Changing a nanobody against holo-[acyl-carrier-protein] synthase

The target is holo-[acyl-carrier-protein] synthase from Campylobacterota.

Target sequence: MVGIDITSIERIDRIFRQYGMDFLEHFLSAQEIKILESKNLNVASMAGFWAAKEACSKALGVGIGKDLSFLDIIISYTPKKAPLITLTQHKLEKFHINNLALSISHDGGFAIAIVIASFV

Starting nanobody, numbered sequentially along the chain: DVQLVESGGGLVQPGGSLRLSCAASGFTFSDYDMGWFRQAPGKEREFIGAIDADRNKGYYAVSEKGRFTISRDNSKNTLYLQMNSLRPEDTAVYYCAALRRGRVMGEEENVIYWGQGTLVTVSS

Folding the sequences together gives this model.
């Protein structure tokens, strides 16, 4: 199953200016925020994380809401800076996840993410 | 039928405090993020802040941070707005809103249900 999302960097910048850290805490864990802090709170990276979590929710067929929250979705990076995505253990079991693959790209003022899910 | 009924509005002096309530019925309150908007005379409606359904955590427009506190009591299906250090520019109709869960970026497109509004007037 495949999910895709495109997110305007300018829109994310406007939201971050308006809500500050409250915006980040809404959709990111403390550990994910620490990753963004190592990138100097780069807004393009915020947009990439937002797009990645939205794409993941689409790949699972549910969207963000009652069955899947932003904080159920966990983004990390390999030592070589490749993005990784997974869920909390409870949600991996609930959705019968075998594997999740993620790619993020930025161009033209947009962040785009694709998530491919395979199921057991 | 879905209803959101705000109360607690009225006249208050500058520097005063006011607590608004919003009683919800006709839907599962705990399934929604809940928020407050306001509309001052001659202005567009603006987002004040919201509180998520899951974490009971409030978030606010930067301009209102520190003066306003949003809370909810899911057992009473009620949303609250505590407003402190009120100023004449806080005069507005205040609206309760039920928001799509997880979509708490303060955009009206995320509102599923609107309240009828309660008038707050800050004047000496």

All structures and binding outcomes here are computed predictions rather than measurements.

Problem: The binder change V104N is predicted to impair recognition of the target. True?

Solution: True, predicted recognition is worse. In the starting design, which serves as the baseline, V104 in the CDR3 loop rests against target H26. With polar asparagine there, no reliable binding arrangement emerges, perhaps because that nonpolar contact goes unreplaced.

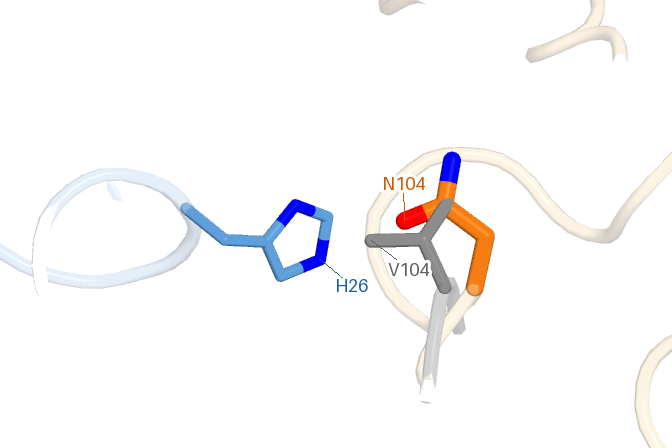
V104N beside target H26, with the old side chain gray, the new one orange and the target blue. In every panel, a dashed line is a polar contact in that particular model; the text goes by what most predictions agree on, which may be fewer bonds.

Problem: Could you check whether the Y59F candidate is a better predicted binder than the baseline?

Solution: No, they are on par, and the change is not kept. Both rings lie against target D22 from this CDR2 position, suggesting that the tyrosine hydroxyl is dispensable.

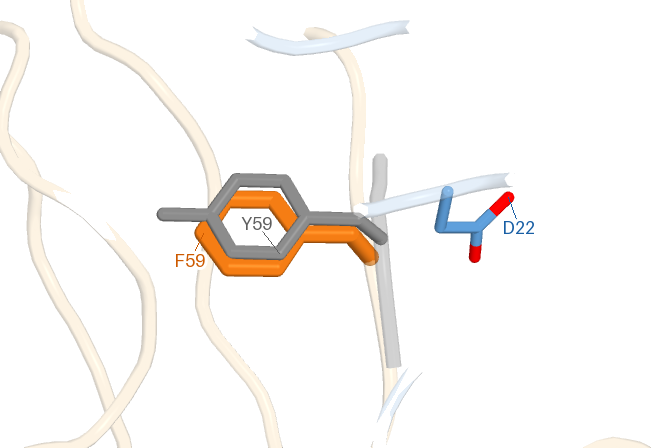
Y59F beside target D22.

Problem: Does Y59K improve predicted binding?

Solution: No, it makes predicted binding far worse. Lysine might seem a natural partner for acidic target D22, but the candidate cannot be placed with confidence. The ring's broad surface probably matters more than an opposite charge.

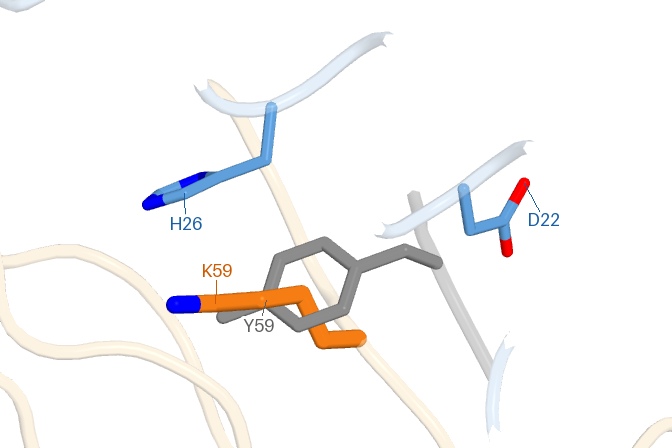
Y59K with target D22 and H26.

Problem: R101S is expected to impair recognition. True?

Solution: True, modelled recognition suffers. R101 in CDR3 lies along the target loop at G65 and K66. Serine may be too short to reach it, though the candidate's structure is too uncertain to confirm this.

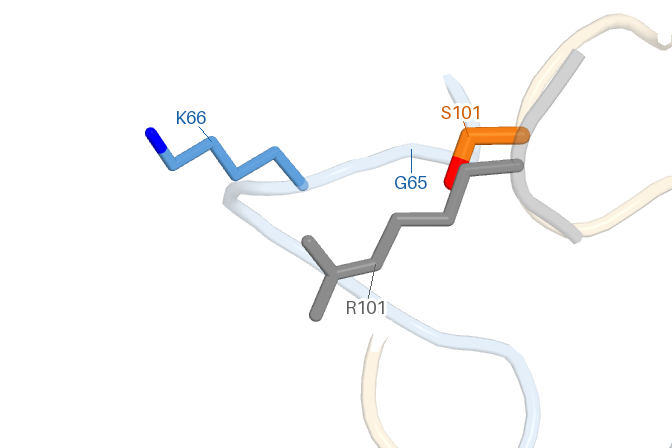
R101S with target G65 and K66.

Problem: Is the candidate combining Y59L, R101K and G102V a better predicted binder than the baseline?

Solution: No, it is far poorer, with no dependable placement. The changes remove the ring against target D22, alter the side chain against target G65 and K66, and add bulk at G102, whose backbone hydrogen-bonds to target H26. Their effects cannot be separated.

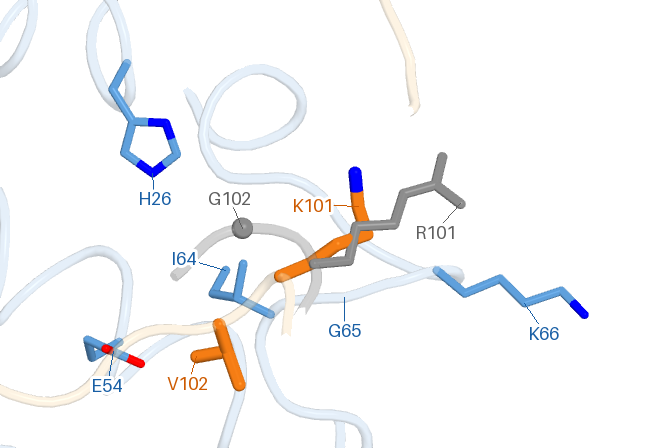
G102V and R101K laid onto the earlier design's pose, with target H26, E54, I64, G65 and K66.

Problem: Do G58D, G102M and R103H together improve predicted binding?

Solution: No, they make it far worse. In the baseline, G58 in CDR2 grazes target D22, G102 bonds to target H26, and R103 in CDR3 forms a salt bridge with target E54. Shorter, mostly neutral histidine would probably lose that bridge, but the new contacts are unresolved and either glycine replacement could contribute.

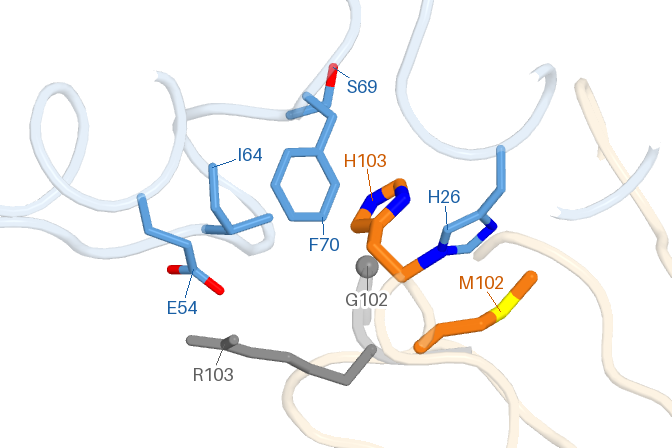
R103H and G102M with target H26, E54, I64, S69 and F70.

Problem: Y59H is predicted to impair recognition. True?

Solution: True, predicted recognition declines, and the packing against target D22 can no longer be established. Histidine is aromatic, but its smaller, more polar ring seems a poor substitute for tyrosine or phenylalanine.

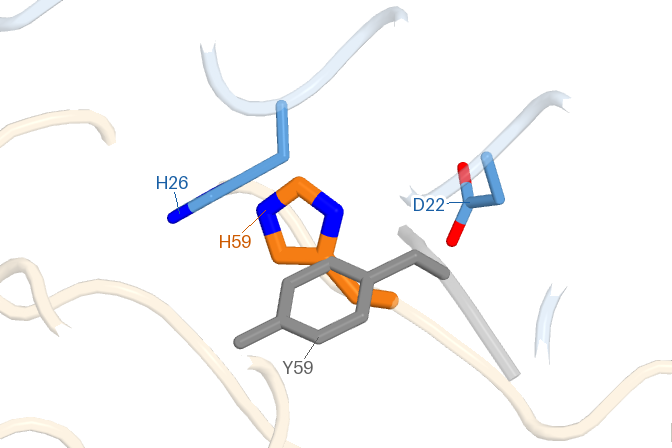
Y59H with target D22 and H26.

Problem: Would you expect the candidate with G102T, V104E and E107D to bind better than the baseline?

Solution: No, it is a poorer predicted binder. Baseline G102 and V104 both contact target H26, while E107, also in CDR3, forms a salt bridge with target R11. Without a trustworthy new structure, the contacts cannot explain which change costs most.

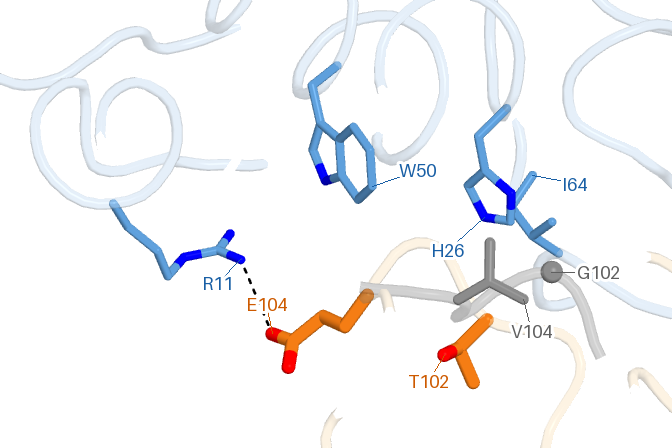
G102T and V104E with target R11, H26, W50 and I64.

Problem: Does V104K improve predicted binding?

Solution: No, it makes it worse and leaves the binder's position uncertain. Valine's contact with target H26 may be lost, and lysine's positive charge may be unwelcome near target R11.

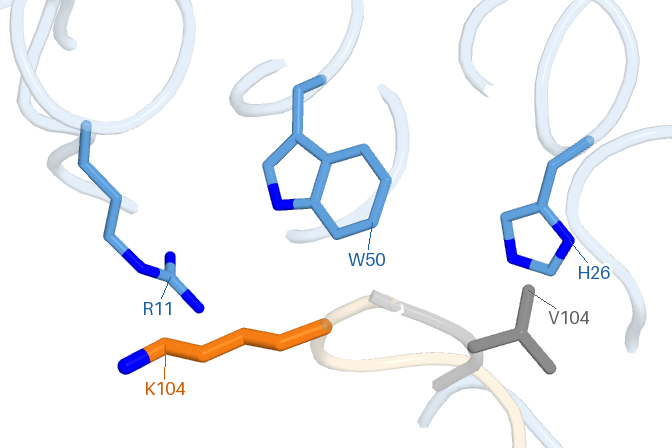
V104K laid onto the earlier design's pose, with target R11, H26 and W50.

Problem: Together, G58H, R103H and V104Q are expected to impair recognition. True?

Solution: True, modelled recognition falls sharply, and no convincing complex emerges. The candidate adds bulk near target D22 and replaces the partners of target E54 and H26. Any of these could be responsible.

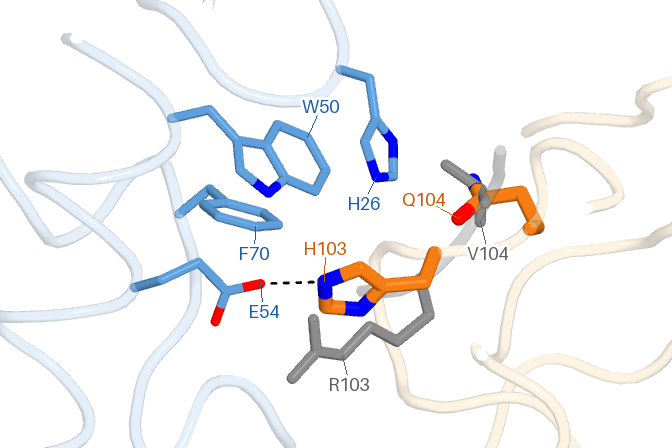
R103H and V104Q with target H26, W50, E54 and F70.

Problem: Is the R101D candidate a better predicted binder than the baseline?

Solution: No, it is far poorer. Like serine, aspartate lacks arginine's reach toward target G65 and K66, and it also reverses the charge. Any attraction to K66 apparently fails to compensate, although the new geometry is uncertain.

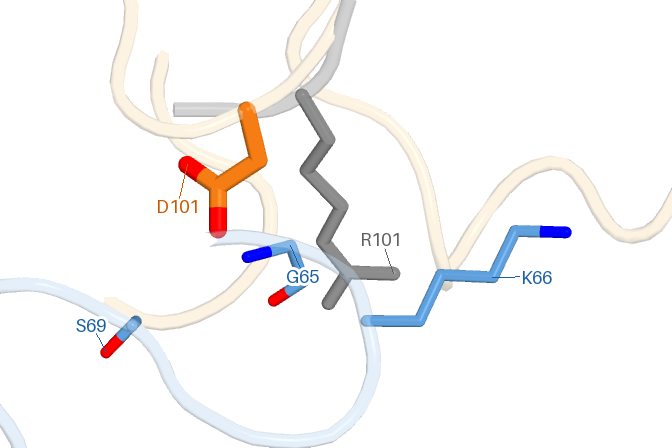
R101D with target G65, K66 and S69.

Problem: Does M105F improve predicted binding?

Solution: Yes, and this candidate replaces the starting design as the baseline. M105 in CDR3 touches target F23 and makes a backbone hydrogen bond to target Y19. F105 instead nestles against target I15, Y19, F23 and H26. A broad hydrophobic ring plausibly covers this largely aromatic, helical patch better than a flexible methionine.

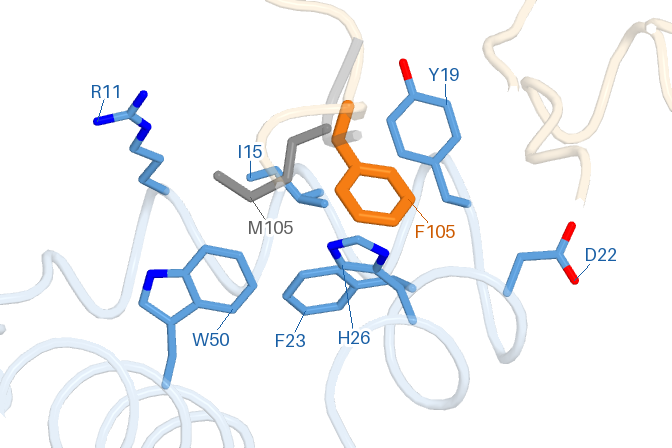
M105F with target residues including I15, Y19, F23 and H26.

Problem: R55N is predicted to impair recognition. True?

Solution: Not true; predicted recognition stays about steady, and the change is not kept. In this baseline, R55 in CDR2 only brushes target E25, H26 and L71, so little seems lost when asparagine makes no lasting contact. Elsewhere, binder K57 trades its salt bridge with target E25 for packing against D22, and binder Y59 and V104 lose their packing against target H26, with little net effect.

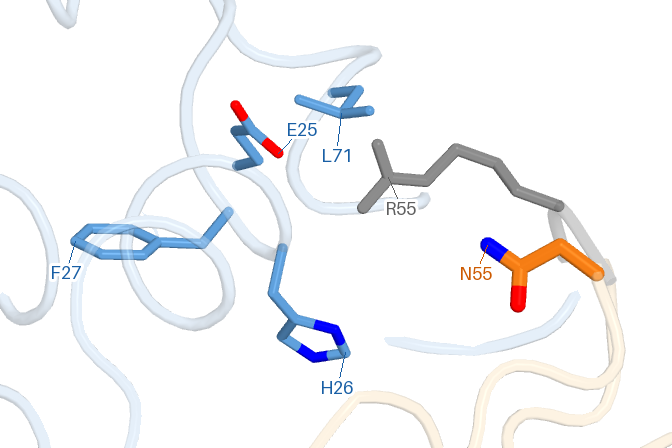
R55N with target E25, H26, F27 and L71.

Problem: Could you check whether Y59F, V104E and E107D together give a better predicted binder than the baseline?

Solution: No, they give a far poorer one that cannot be reliably positioned. Baseline Y59 lies against target D22 and H26, V104 touches H26, and E107 pairs with target R11. Placing a charge at 104 while shortening the acid at 107 might disturb the loop, but the cause is not isolated.

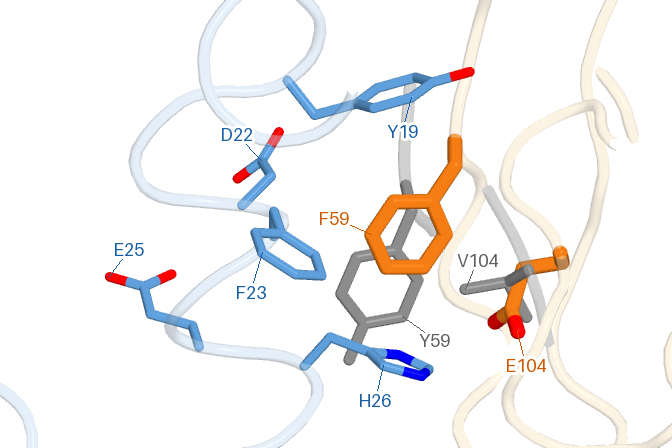
Y59F and V104E with target Y19, D22, F23, E25 and H26.

Problem: Does E107D alone improve predicted binding?

Solution: No, it is roughly neutral, so E107 stays. Aspartate keeps the salt bridge with target R11 but loses glutamate's packing against it. Charge appears to matter more than length here.

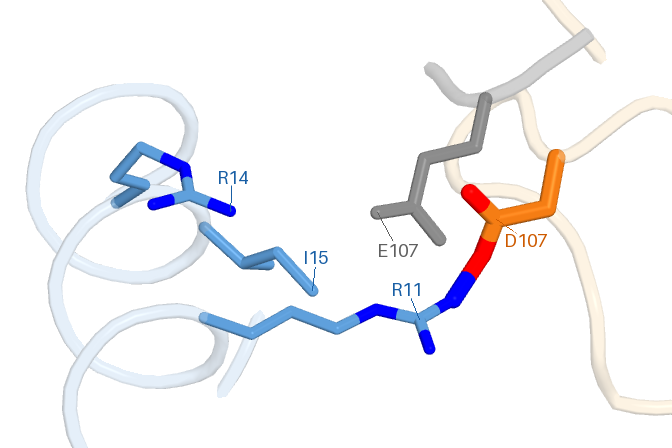
E107D with target R11, R14 and I15.

Problem: With F105 in place, V104N is expected to impair recognition. True?

Solution: True, predicted recognition is again worse. Valine sits against target H26, whereas asparagine scarcely reaches it. This supports the idea that giving up this packing without gaining another interaction is costly.

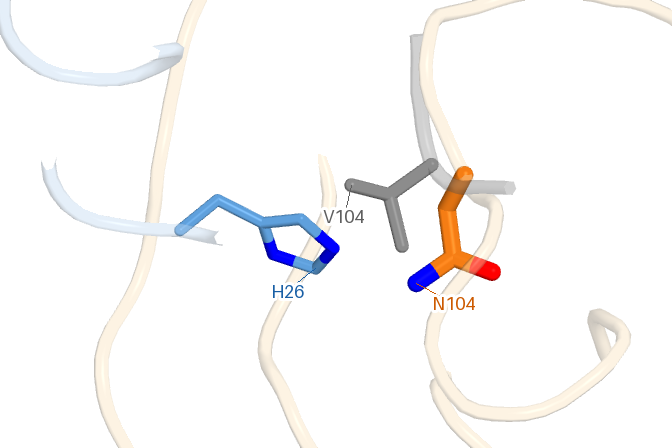
V104N beside target H26.

Problem: Is the D52S candidate a better predicted binder than the baseline?

Solution: No, they are on par, and D52 stays. Neither residue at this CDR2 position makes a consistent target contact, which probably explains why removing the charge matters little.

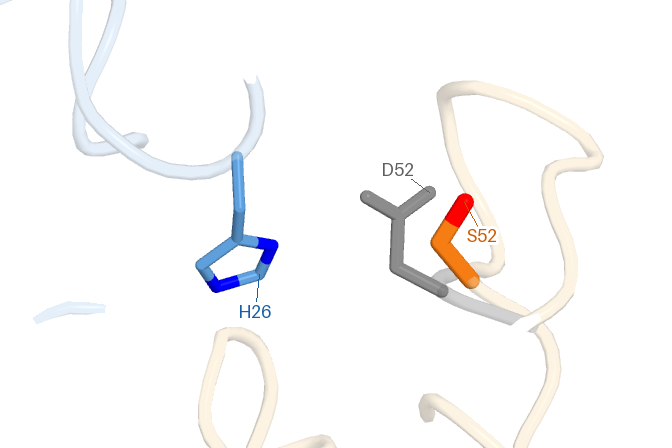
D52S with target H26.

Problem: Do Y59F, V104E and G106W together improve predicted binding?

Solution: Yes, by a large margin, and all are carried into the new baseline. G106 in CDR3 only skims target Y19, whereas W106 covers target I15, Y19 and F23. F59 keeps the contacts with target D22 and H26 and adds Y19 and F23. E104 leaves target H26 to form a salt bridge with R11 and rest against W50, though it comes close to the like charge of target E54.

Neighbouring contacts shift too. Binder R103 takes over the backbone hydrogen bond to target H26 from G102 and gains packing against target I64, while binder K57 gains packing against target E25. Binder R101 loses target G65, and F105 loses target I15.

The same Y59F and V104E pair fares far worse alongside E107D, so tryptophan filling the hydrophobic patch is a plausible contributor. G106W is never tried alone, however, and the credit belongs to the combination.

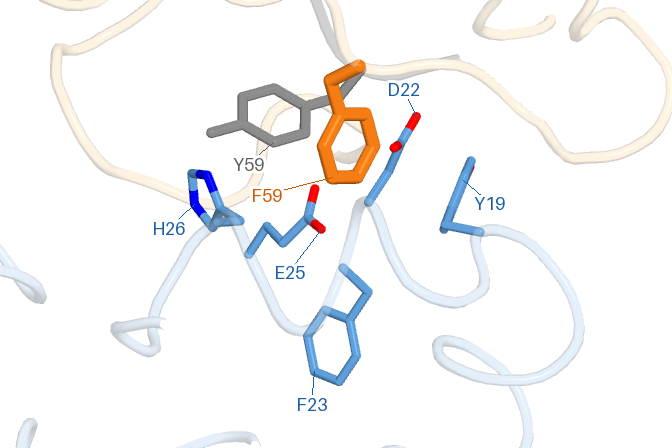
Y59F with target Y19, D22, F23, E25 and H26.

The best design overall carries Y59F, V104E, M105F and G106W. It is predicted to bind far better than the start, with moderate confidence in its modelled interface.

Final sequence: DVQLVESGGGLVQPGGSLRLSCAASGFTFSDYDMGWFRQAPGKEREFIGAIDADRNKGFYAVSEKGRFTISRDNSKNTLYLQMNSLRPEDTAVYYCAALRRGREFWEEENVIYWGQGTLVTVSS

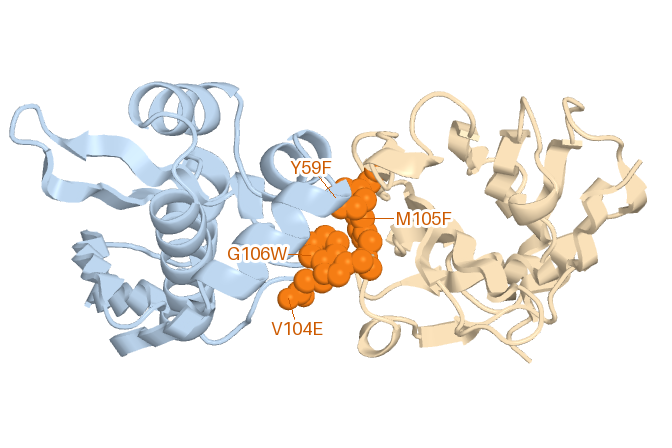
The whole final complex, with the target pale blue, the binder pale orange and side chains that differ from the start as orange spheres.

The predictions favor aromatic side chains at binder positions 59, 105 and 106, covering the target's helical patch of I15, Y19, F23 and H26. Around it they favor complementary charges: binder R103 with target E54, an acid at 107 with target R11, and binder K57 and K65 with target E25 and D22, respectively. The binder's unchanged framework adds support, with F47, A61 and V62 against target Y19 and backbone hydrogen bonds from Y60 and V62 to target D22 and Q18.

At binder position 104, the predictions favor valine over asparagine or lysine, and glutamate only in the combination with F59, F105 and W106. They disfavor lysine or histidine at 59 and serine or aspartate at 101, at least in the starting design. Replacing G102 or R103 also looks risky, though that evidence comes only from combined changes.